# Fitting a minibinder to a bacterial metal-binding protein

The surface covered by this minibinder, on a metal-binding protein from Alphaproteobacteria, was a patchwork of helices and loops. It offered scattered aspartates, a tyrosine, several cysteines and methionines, and exposed backbone available for hydrogen bonds. The 78-residue binder met it mainly with its first helix, supported by its second.

Target sequence: MRFRQLAASIALSGIASAGAAQTAMTVAKDPSCGCCTAWSEIMQSAGYAVTIENTSYDALDDLKASRGVPDRMAGCHTATIEGYTIEGHVPAADIDRLLAKRPDAIGLAVPGMPMGSPGMGPETSRDAYDVILIGADGGTEVFASYPAR

Starting binder: RTRAQRRRRRLRHLILKTIGSASPARREYYKEVFRRFDADEDATLAVARELARDTEEDARHNPVAARLLEFVREALRR

Predicted complex (target, then binder):
């Protein structure tokens, strides 16, 4: 009967089921890209289980094309998470919002290399930039806006 | 894709990589070059000529800039 001791212990051990799952993210990048590595570390800090795949330019270019990333949306690296493509220096908060909403889309992009985007220097010296939603048809719309600082 | 389109895509990628690797002062230069490059598909050759002149010092100390310089010189040689 003395079950109450065991039940208490088991209940506390249930922590593993409460939120231990890390969403997997795969990042493809050029081996020599330092800002891509910095972005990946920010994603790890945000709680994603990040795997880095260093690849050649040709393989990276082919991968982006096969995922439907428009040429004008391309950044230096590309990532995948739960079937979505994350192109370039996208903030973790916008990825979280994408995964919460689950729109019918290819994913998100930050075109170019805006200063102050994640992995591109301090946010306090930020260029203005948008996070773009790439729709399933390849159409684009603003998903979030970050004004200059 | 045409040969010109493939060359433009690779140049675009190399400029972006160079922005990510450059010193703060040089980042401003490459960012401005990128803005002009990205806004005008017909500017590819003019941008390549500019980069061939203005990347030499960076290329001595930055392998990413060296690759950009090598690429634009090759593209201009025909």
């Amino acid at each position: 009967m003395r079950f109450r001791q065991l039940a208490a212990s088991i209940a506390l051990s249930g922590i593993a089921s409460a939120g231990a799952a890390q969403t997997a993210m795969t990042v493809a990048k050029d081996p020599s890209c330092g800002c891509c590595t910095a972005w990946s570390e920010i994603m790890q800090s945000a709680g994603y289980a990040v795997t880095i795949e260093n690849t050649s330019y040709d393989a990276l270019d082919d991968l982006k094309a096969s995922r439907g990333v428009p040429d004008r949306m391309a950044g230096c690296h590309t990532a995948t998470i739960e079937g979505y493509t994350i192109e370039g220096h996208v903030p973790a908060a916008d990825i979280d919002r994408l995964l919460a909403k689950r729109p019918d889309a290819i994913g998100l992009a930050v075109p170019g290399m805006p200063m102050g985007s994640p992995g591109m220097g301090p946010e306090t010296s930020r260029d203005a930039y948008d996070v773009i939603l790439i729709g399933a048809d390849g159409g684009t719309e603003v998903f979030a806006s970050y004004p200059a600082r | 894709r045409t040969r010109a389109q493939r060359r433009r895509r690779r140049l675009r990628h190399l400029i972006l990589k160079t922005i990510g690797s450059a010193s703060p002062a040089r980042r401003e230069y490459y960012k401005e070059v990128f803005r002009r490059f990205d806004a005008d598909e017909d500017a590819t050759l003019a941008v390549a000529r500019e980069l061939a002149r203005d990347t030499e010092e960076d290329a001595r100390h930055n392998p990413v800039a060296a690759r950009l310089l090598e690429f634009v010189r090759e593209a201009l040689r025909r």

All structures and binding outcomes here were computed, and confirming them would take experiments. Each design was built from and compared with the current lead, initially the starting binder. Residues belong to the binder unless identified as the target's.

## Design 1: Position 10

With arginine 10 changed to isoleucine, predicted binding suffered. In helix 1, Arg10 had rested against the target's Tyr57, made a backbone hydrogen bond to it and formed a salt bridge with neighbouring Asp58. Isoleucine kept only the packing. The lost polar contacts probably outweighed a new bridge from Arg9 to target Asp71.

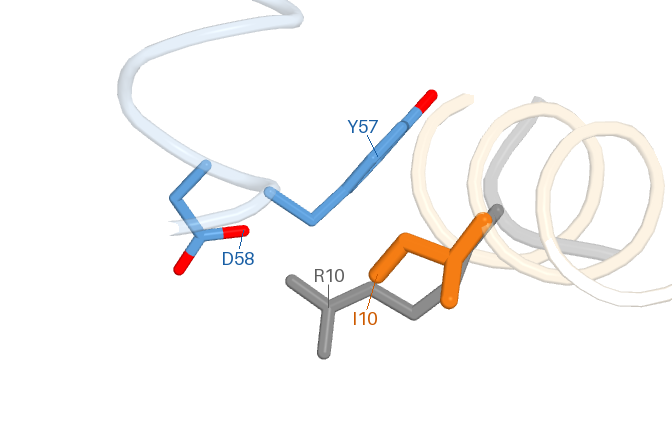
Arginine 10 (gray) to isoleucine (orange), with target Tyr57 and Asp58 in blue. Dashes in these pictures mark polar contacts in a single prediction; the description keeps to bonds found in a majority of the models.

## Design 2: Positions 12 and 31

The variant carrying arginine 12 to aspartate and lysine 31 to phenylalanine was predicted to bind far less tightly than the current lead. Arg12, in helix 1, had hydrogen-bonded to the target backbone at Arg72 and Ala74. Lys31, in helix 2, had touched target Met115 and paired with target Asp127. Both mutations removed positive charge facing an acidic surface, but no reliable bound arrangement emerged, and neither could be blamed alone.

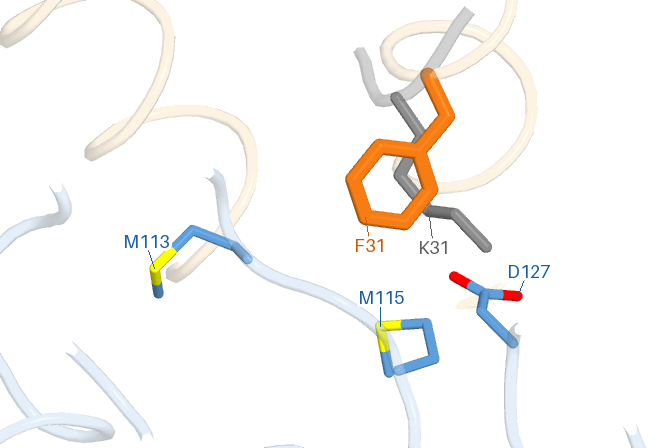
Lysine 31 to phenylalanine, overlaid on the earlier pose, with target Met113, Met115 and Asp127.

## Design 3: Position 31

Changing lysine 31 to arginine weakened the modelled engagement with the target. Arginine preserved both contacts, with target Met115 and Asp127, so nothing local explained the decline. Elsewhere, Lys17 lost its hydrogen bond to target Ser32, and Arg67 gained a salt bridge to target Asp30.

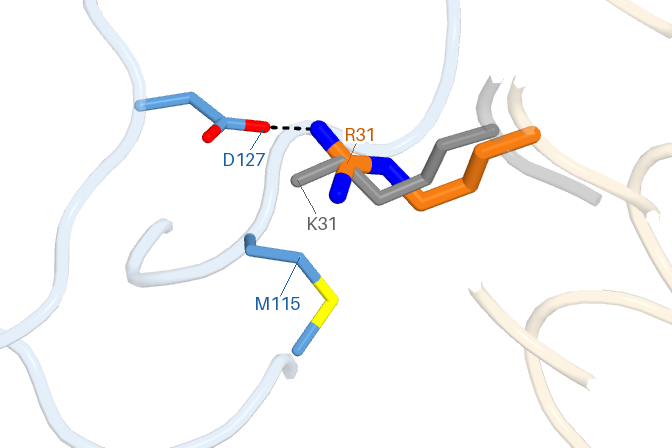
Lysine 31 to arginine, beside target Met115 and Asp127.

## Design 4: Position 10

The predicted affinity of the arginine 10 to lysine variant came out ahead, making it the current lead. Lysine retained the packing and backbone hydrogen bond with target Tyr57 but gave up the salt bridge to target Asp58. The contacts did not explain the gain, though a slimmer side chain that stayed positive may have fitted more comfortably.

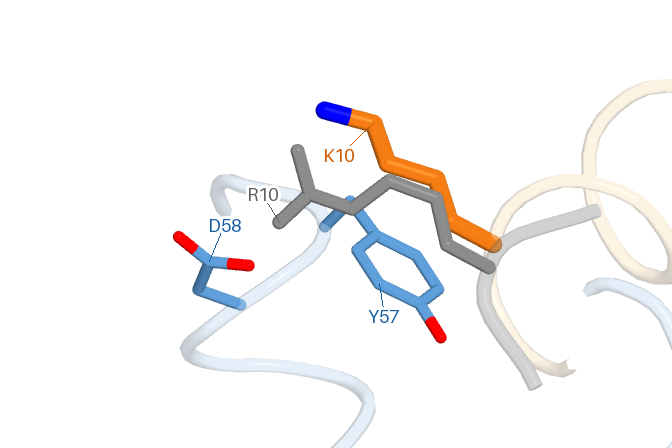
Arginine 10 to lysine, beside target Tyr57 and Asp58.

## Design 5: Positions 9 and 10

Arginine 9 to isoleucine with lysine 10 to glutamine gave a much worse predicted binder. In helix 1, Arg9 had bridged the target's Asp61 and Asp71, while Lys10 held its Tyr57. The variant could not be placed with confidence, plausibly because two adjacent positive charges had gone at once.

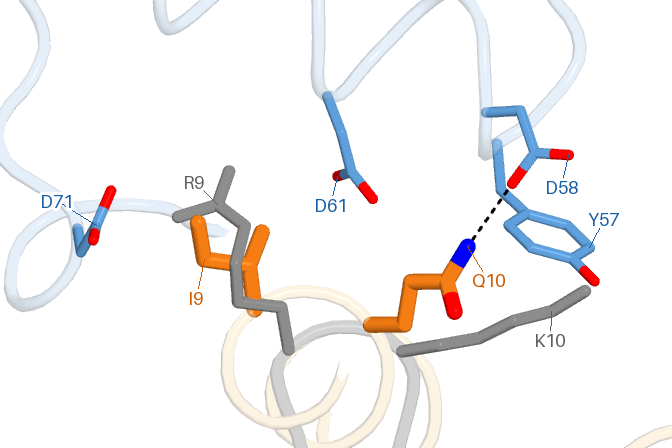
Arginine 9 to isoleucine and lysine 10 to glutamine, with target Tyr57, Asp58, Asp61 and Asp71.

## Design 6: Positions 17 and 27

Here lysine 17 to serine was paired with arginine 27 to methionine, and computed binding was diminished. From helix 1, Lys17 had engaged the target through a salt bridge to Asp30, a hydrogen bond to Ser32 and packing against Cys76. The short serine merely grazed target Cys76 and Met113, while Arg67 picked up the aspartate. In helix 2, Met27 kept arginine's contact with target Met115, leaving position 17 the likelier, though unproven, cause.

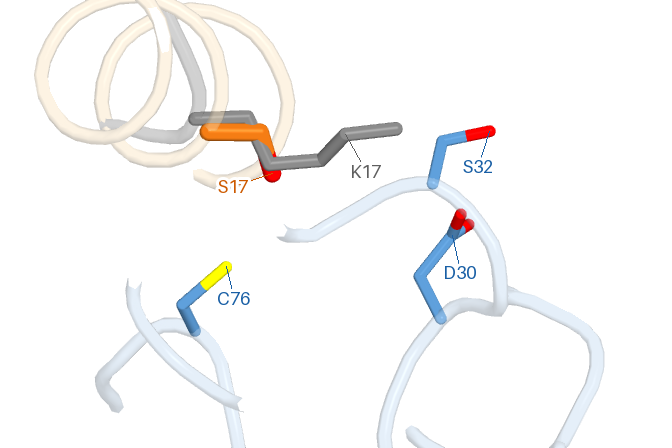
Lysine 17 to serine, with target Asp30, Ser32 and Cys76.

## Design 7: Positions 10 and 17

With lysine 10 changed to glutamate and lysine 17 to tyrosine, predicted binding fell. Glu10 still held target Tyr57 but brought a negative charge near target Asp58. Tyr17 traded lysine's salt bridge and hydrogen bond for hydrogen bonds to the target backbone at Asp30 and Cys76, and His13 lost its packing against that cysteine. Poorer charge matching at either position could have contributed.

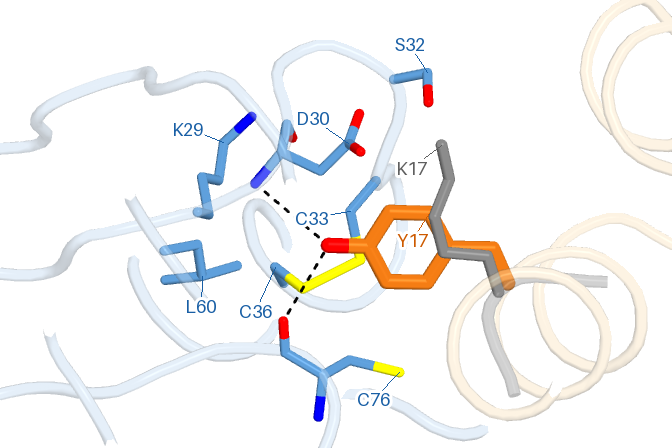
Lysine 17 to tyrosine, among target residues including Asp30, Ser32, Cys33 and Cys76.

## Design 8: Positions 10 and 64

The variant with lysine 10 to serine and valine 64 to lysine was expected to bind far less tightly than the current lead. Serine maintained both contacts with target Tyr57. In helix 4, Val64 had only brushed target Ser32, and lysine found no lasting partner. These small contact changes did not account for so large a drop.

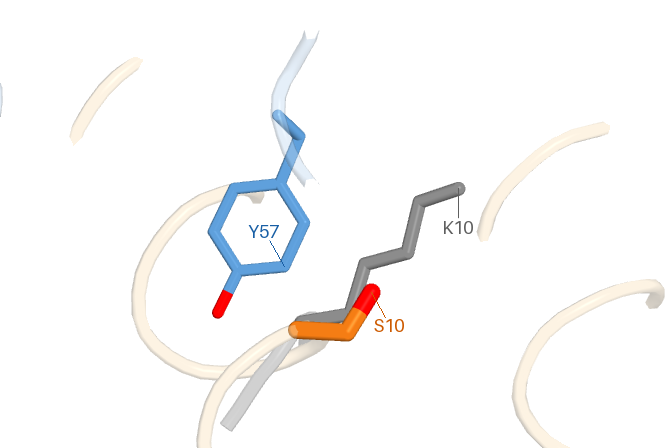
Lysine 10 to serine, beside target Tyr57.

## Design 9: Position 10

On changing lysine 10 to asparagine, modelled engagement faded sharply. Lysine had lain against target Tyr57, whereas the variant had no dependable placement at all. This single mutation suggested that length, positive charge or both mattered here, in keeping with isoleucine's earlier showing.

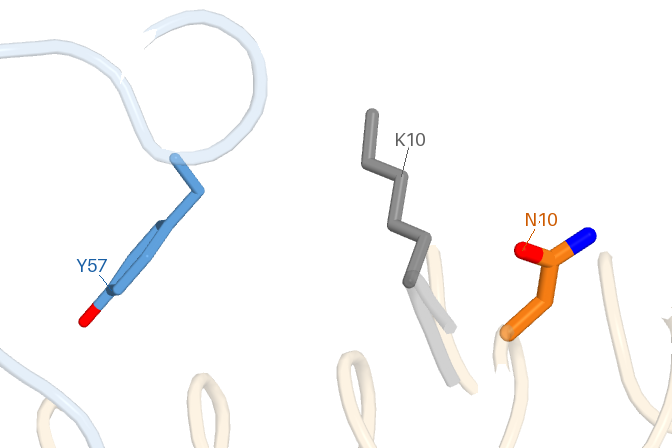
Lysine 10 to asparagine, beside target Tyr57.

## Design 10: Position 78

The computed affinity of the arginine 78 to glutamine variant came out about even with the current lead, which stayed in place. This last residue of the chain sat in a loop and made no persistent target contact in either form.

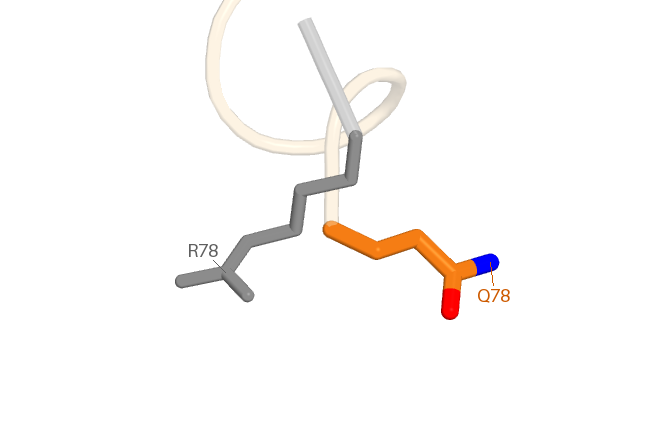
Arginine 78 to glutamine, with no target residue near enough to draw.

## Design 11: Position 34

Phenylalanine 34 to glutamine brought essentially no change in predicted binding and was not kept. The ring, in helix 2, had leaned on target Gly112, which glutamine only skimmed. Ile19 gained packing against target Met113, perhaps making up the difference.

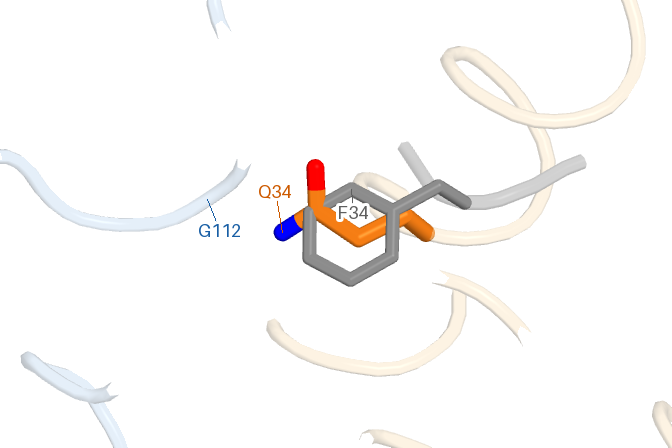
Phenylalanine 34 to glutamine, near target Gly112.

## Design 12: Positions 12 and 20

This design combined arginine 12 to asparagine with glycine 20 to valine, and modelled binding was greatly diminished. Arg12 had hydrogen-bonded to the backbone of target Ala74, while Gly20, also in helix 1, lay just within reach of target Cys35, Met113 and Met120. No trustworthy complex emerged. Asparagine may have been too short, or valine too bulky for the space.

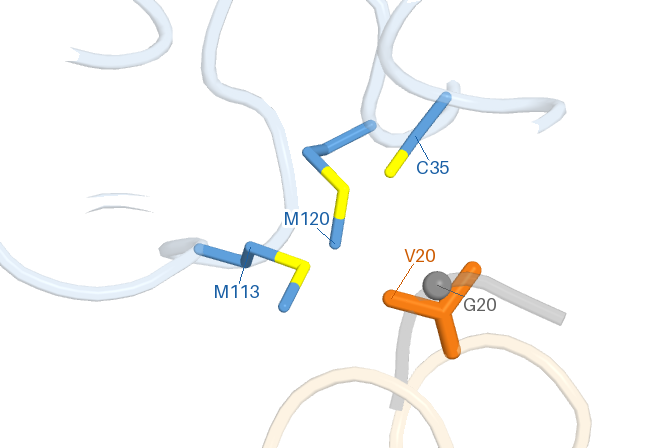
Glycine 20 to valine, with target Cys35, Met113 and Met120.

## Design 13: Positions 1 and 10

With arginine 1 changed to glutamine and lysine 10 to arginine, predicted binding was about the same, and the current lead stood. Position 1, in the opening loop, lost its salt bridge to target Asp71, while Arg10 restored the one to target Asp58. Lysine's earlier advantage over arginine may therefore have depended on context.

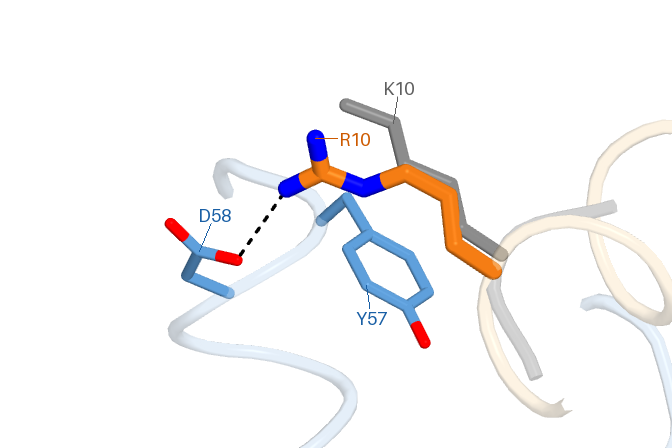
Lysine 10 to arginine, beside target Tyr57 and Asp58.

## Design 14: Positions 67 and 78

The variant with arginine 67 to glutamate and arginine 78 to glutamine was predicted to bind more tightly and became the current lead. Gln78 again made no stable contact and had been neutral alone, which pointed to position 67 in helix 4.

Arg67 had lacked a regular partner, and Glu67 sat near target Asp30, normally an unfavorable pairing. However, His13 gained a hydrogen bond to that aspartate. Removing the arginine may have left the aspartate freer to engage helix 1: Arg67 had bridged to it in designs 3, 6 and 7, all predicted to be weaker.

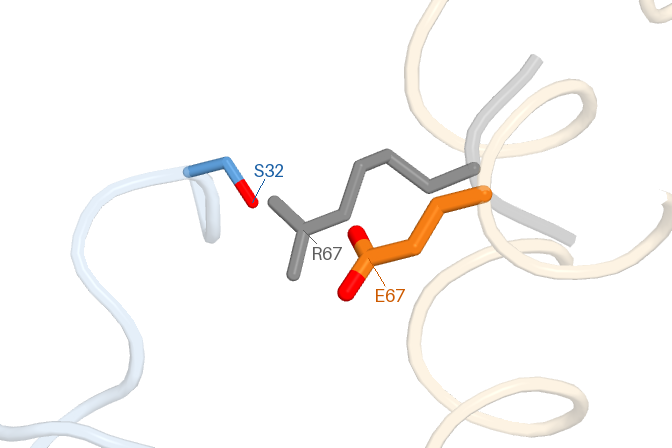
Arginine 67 to glutamate, near target Ser32.

## Design 15: Positions 16 and 37

With leucine 16 to glutamine and phenylalanine 37 to leucine, modelled engagement strengthened, and both mutations passed into the current lead. Leu16, in helix 1, had nestled against target Gly75, Gly112 and Met113. Glutamine kept most of that packing and added hydrogen bonds to the target backbone at Ala74 and Gly112, while Ile19 gained contact with target Met113.

Position 37, in helix 2, had no sustained target contact before or after. An amide satisfying exposed backbone was thus the more plausible explanation, although neither mutation was tested alone.

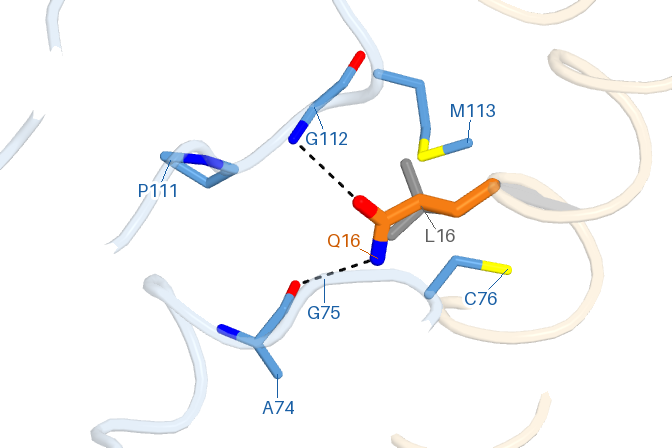
Leucine 16 to glutamine, among target residues including Ala74, Gly75, Gly112 and Met113.

## Design 16: Positions 12 and 17

Predicted affinity for arginine 12 to methionine with lysine 17 to leucine came out far behind the current lead. Methionine lost arginine's hydrogen bonds to the target backbone at Asp71, Arg72 and Ala74. Leucine still touched target Asp30 and Ser32 but could form neither of lysine's polar links. Lys10 and Gln16 also lost hydrogen bonding, and new salt bridges from Arg1 and Arg6 apparently could not compensate.

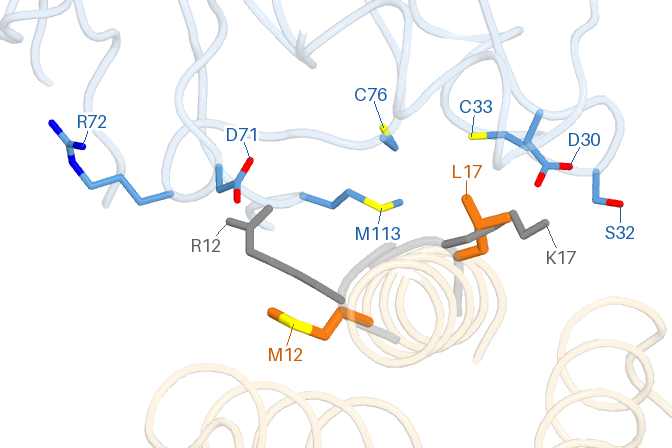
Arginine 12 to methionine and lysine 17 to leucine, with target residues including Asp30, Ser32, Asp71 and Arg72.

## Design 17: Positions 9 and 13

Arginine 9 to lysine with histidine 13 to methionine made a much poorer predicted binder. Lys9 kept the salt bridges to target Asp61 and Asp71. Met13 preserved packing against target Tyr57 and Cys76 and reached target Met113, but lacked histidine's hydrogen bond to target Asp30. Lys10 and Arg12 also lost backbone hydrogen bonds, suggesting a disturbance along helix 1.

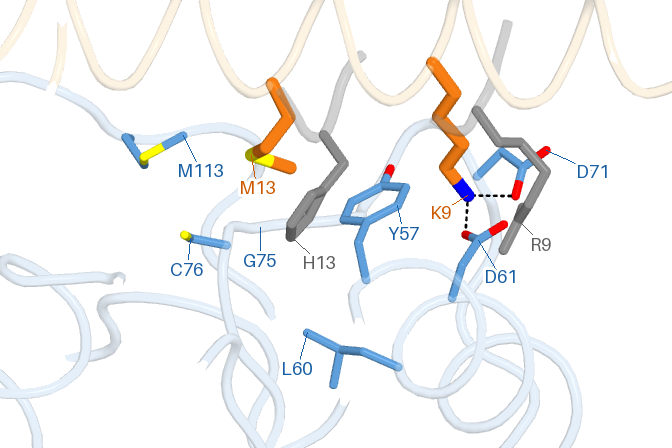
Arginine 9 to lysine and histidine 13 to methionine, with target residues including Tyr57, Asp61, Asp71 and Cys76.

## Design 18: Positions 9 and 34

Here arginine 9 and phenylalanine 34 both went to asparagine, and computed binding was reduced. Asn9 replaced the salt bridges to target Asp61 and Asp71 with hydrogen bonds to target Tyr57 and Asp71. Asn34 lost the contact with target Gly112, and Arg12 lost part of its hold on the target backbone. Since position 34 had tolerated glutamine, the missing charge at position 9 was the stronger suspect.

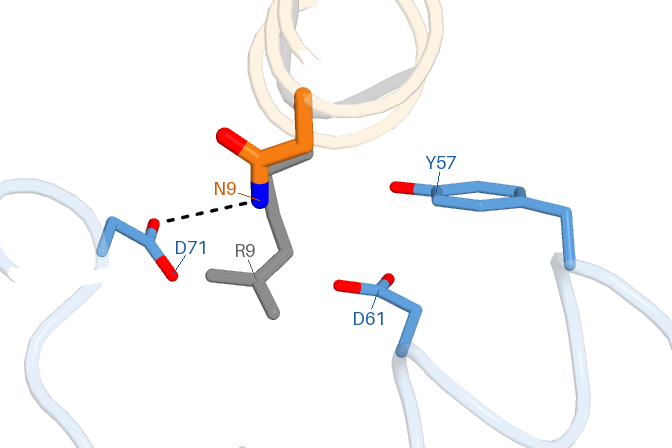
Arginine 9 to asparagine, with target Tyr57, Asp61 and Asp71.

## The best design and what the target wanted

Design 15 ranked best, with a confidently modelled interface and far better predicted binding than the start. It carried arginine 10 to lysine, leucine 16 to glutamine, phenylalanine 37 to leucine, arginine 67 to glutamate and arginine 78 to glutamine.

Final binder: RTRAQRRRRKLRHLIQKTIGSASPARREYYKEVFRRLDADEDATLAVARELARDTEEDARHNPVAAELLEFVREALRQ

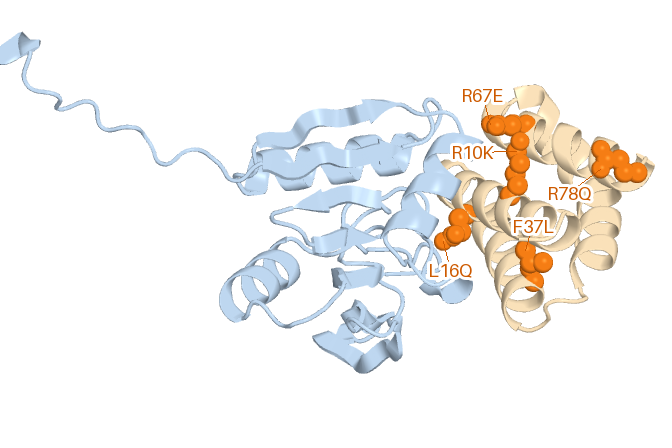
The final complex, with the target in pale blue, the binder in pale orange and side chains that differ from the start as orange spheres.

The predictions favored a first helix of long, positive or hydrogen-bonding side chains. Arg9 met the target's Asp61 and Asp71, Lys10 lay against its Tyr57, and His13 and Lys17 shared its Asp30. Arg12 and Gln16 bonded to exposed target backbone. Apart from position 10, these preferences rested on paired mutations and were less certain individually.

Around that core, Ile19 and Arg27 covered target methionines, and lysine was preferred to arginine at position 31, opposite target Asp127. Glutamate appeared preferable to arginine at position 67, while positions 34 and 78 tolerated glutamine. The predictions argued against short or acidic residues at the positive positions of helix 1, against exchanging its polar contacts for hydrophobic packing alone, and possibly against bulk at Gly20.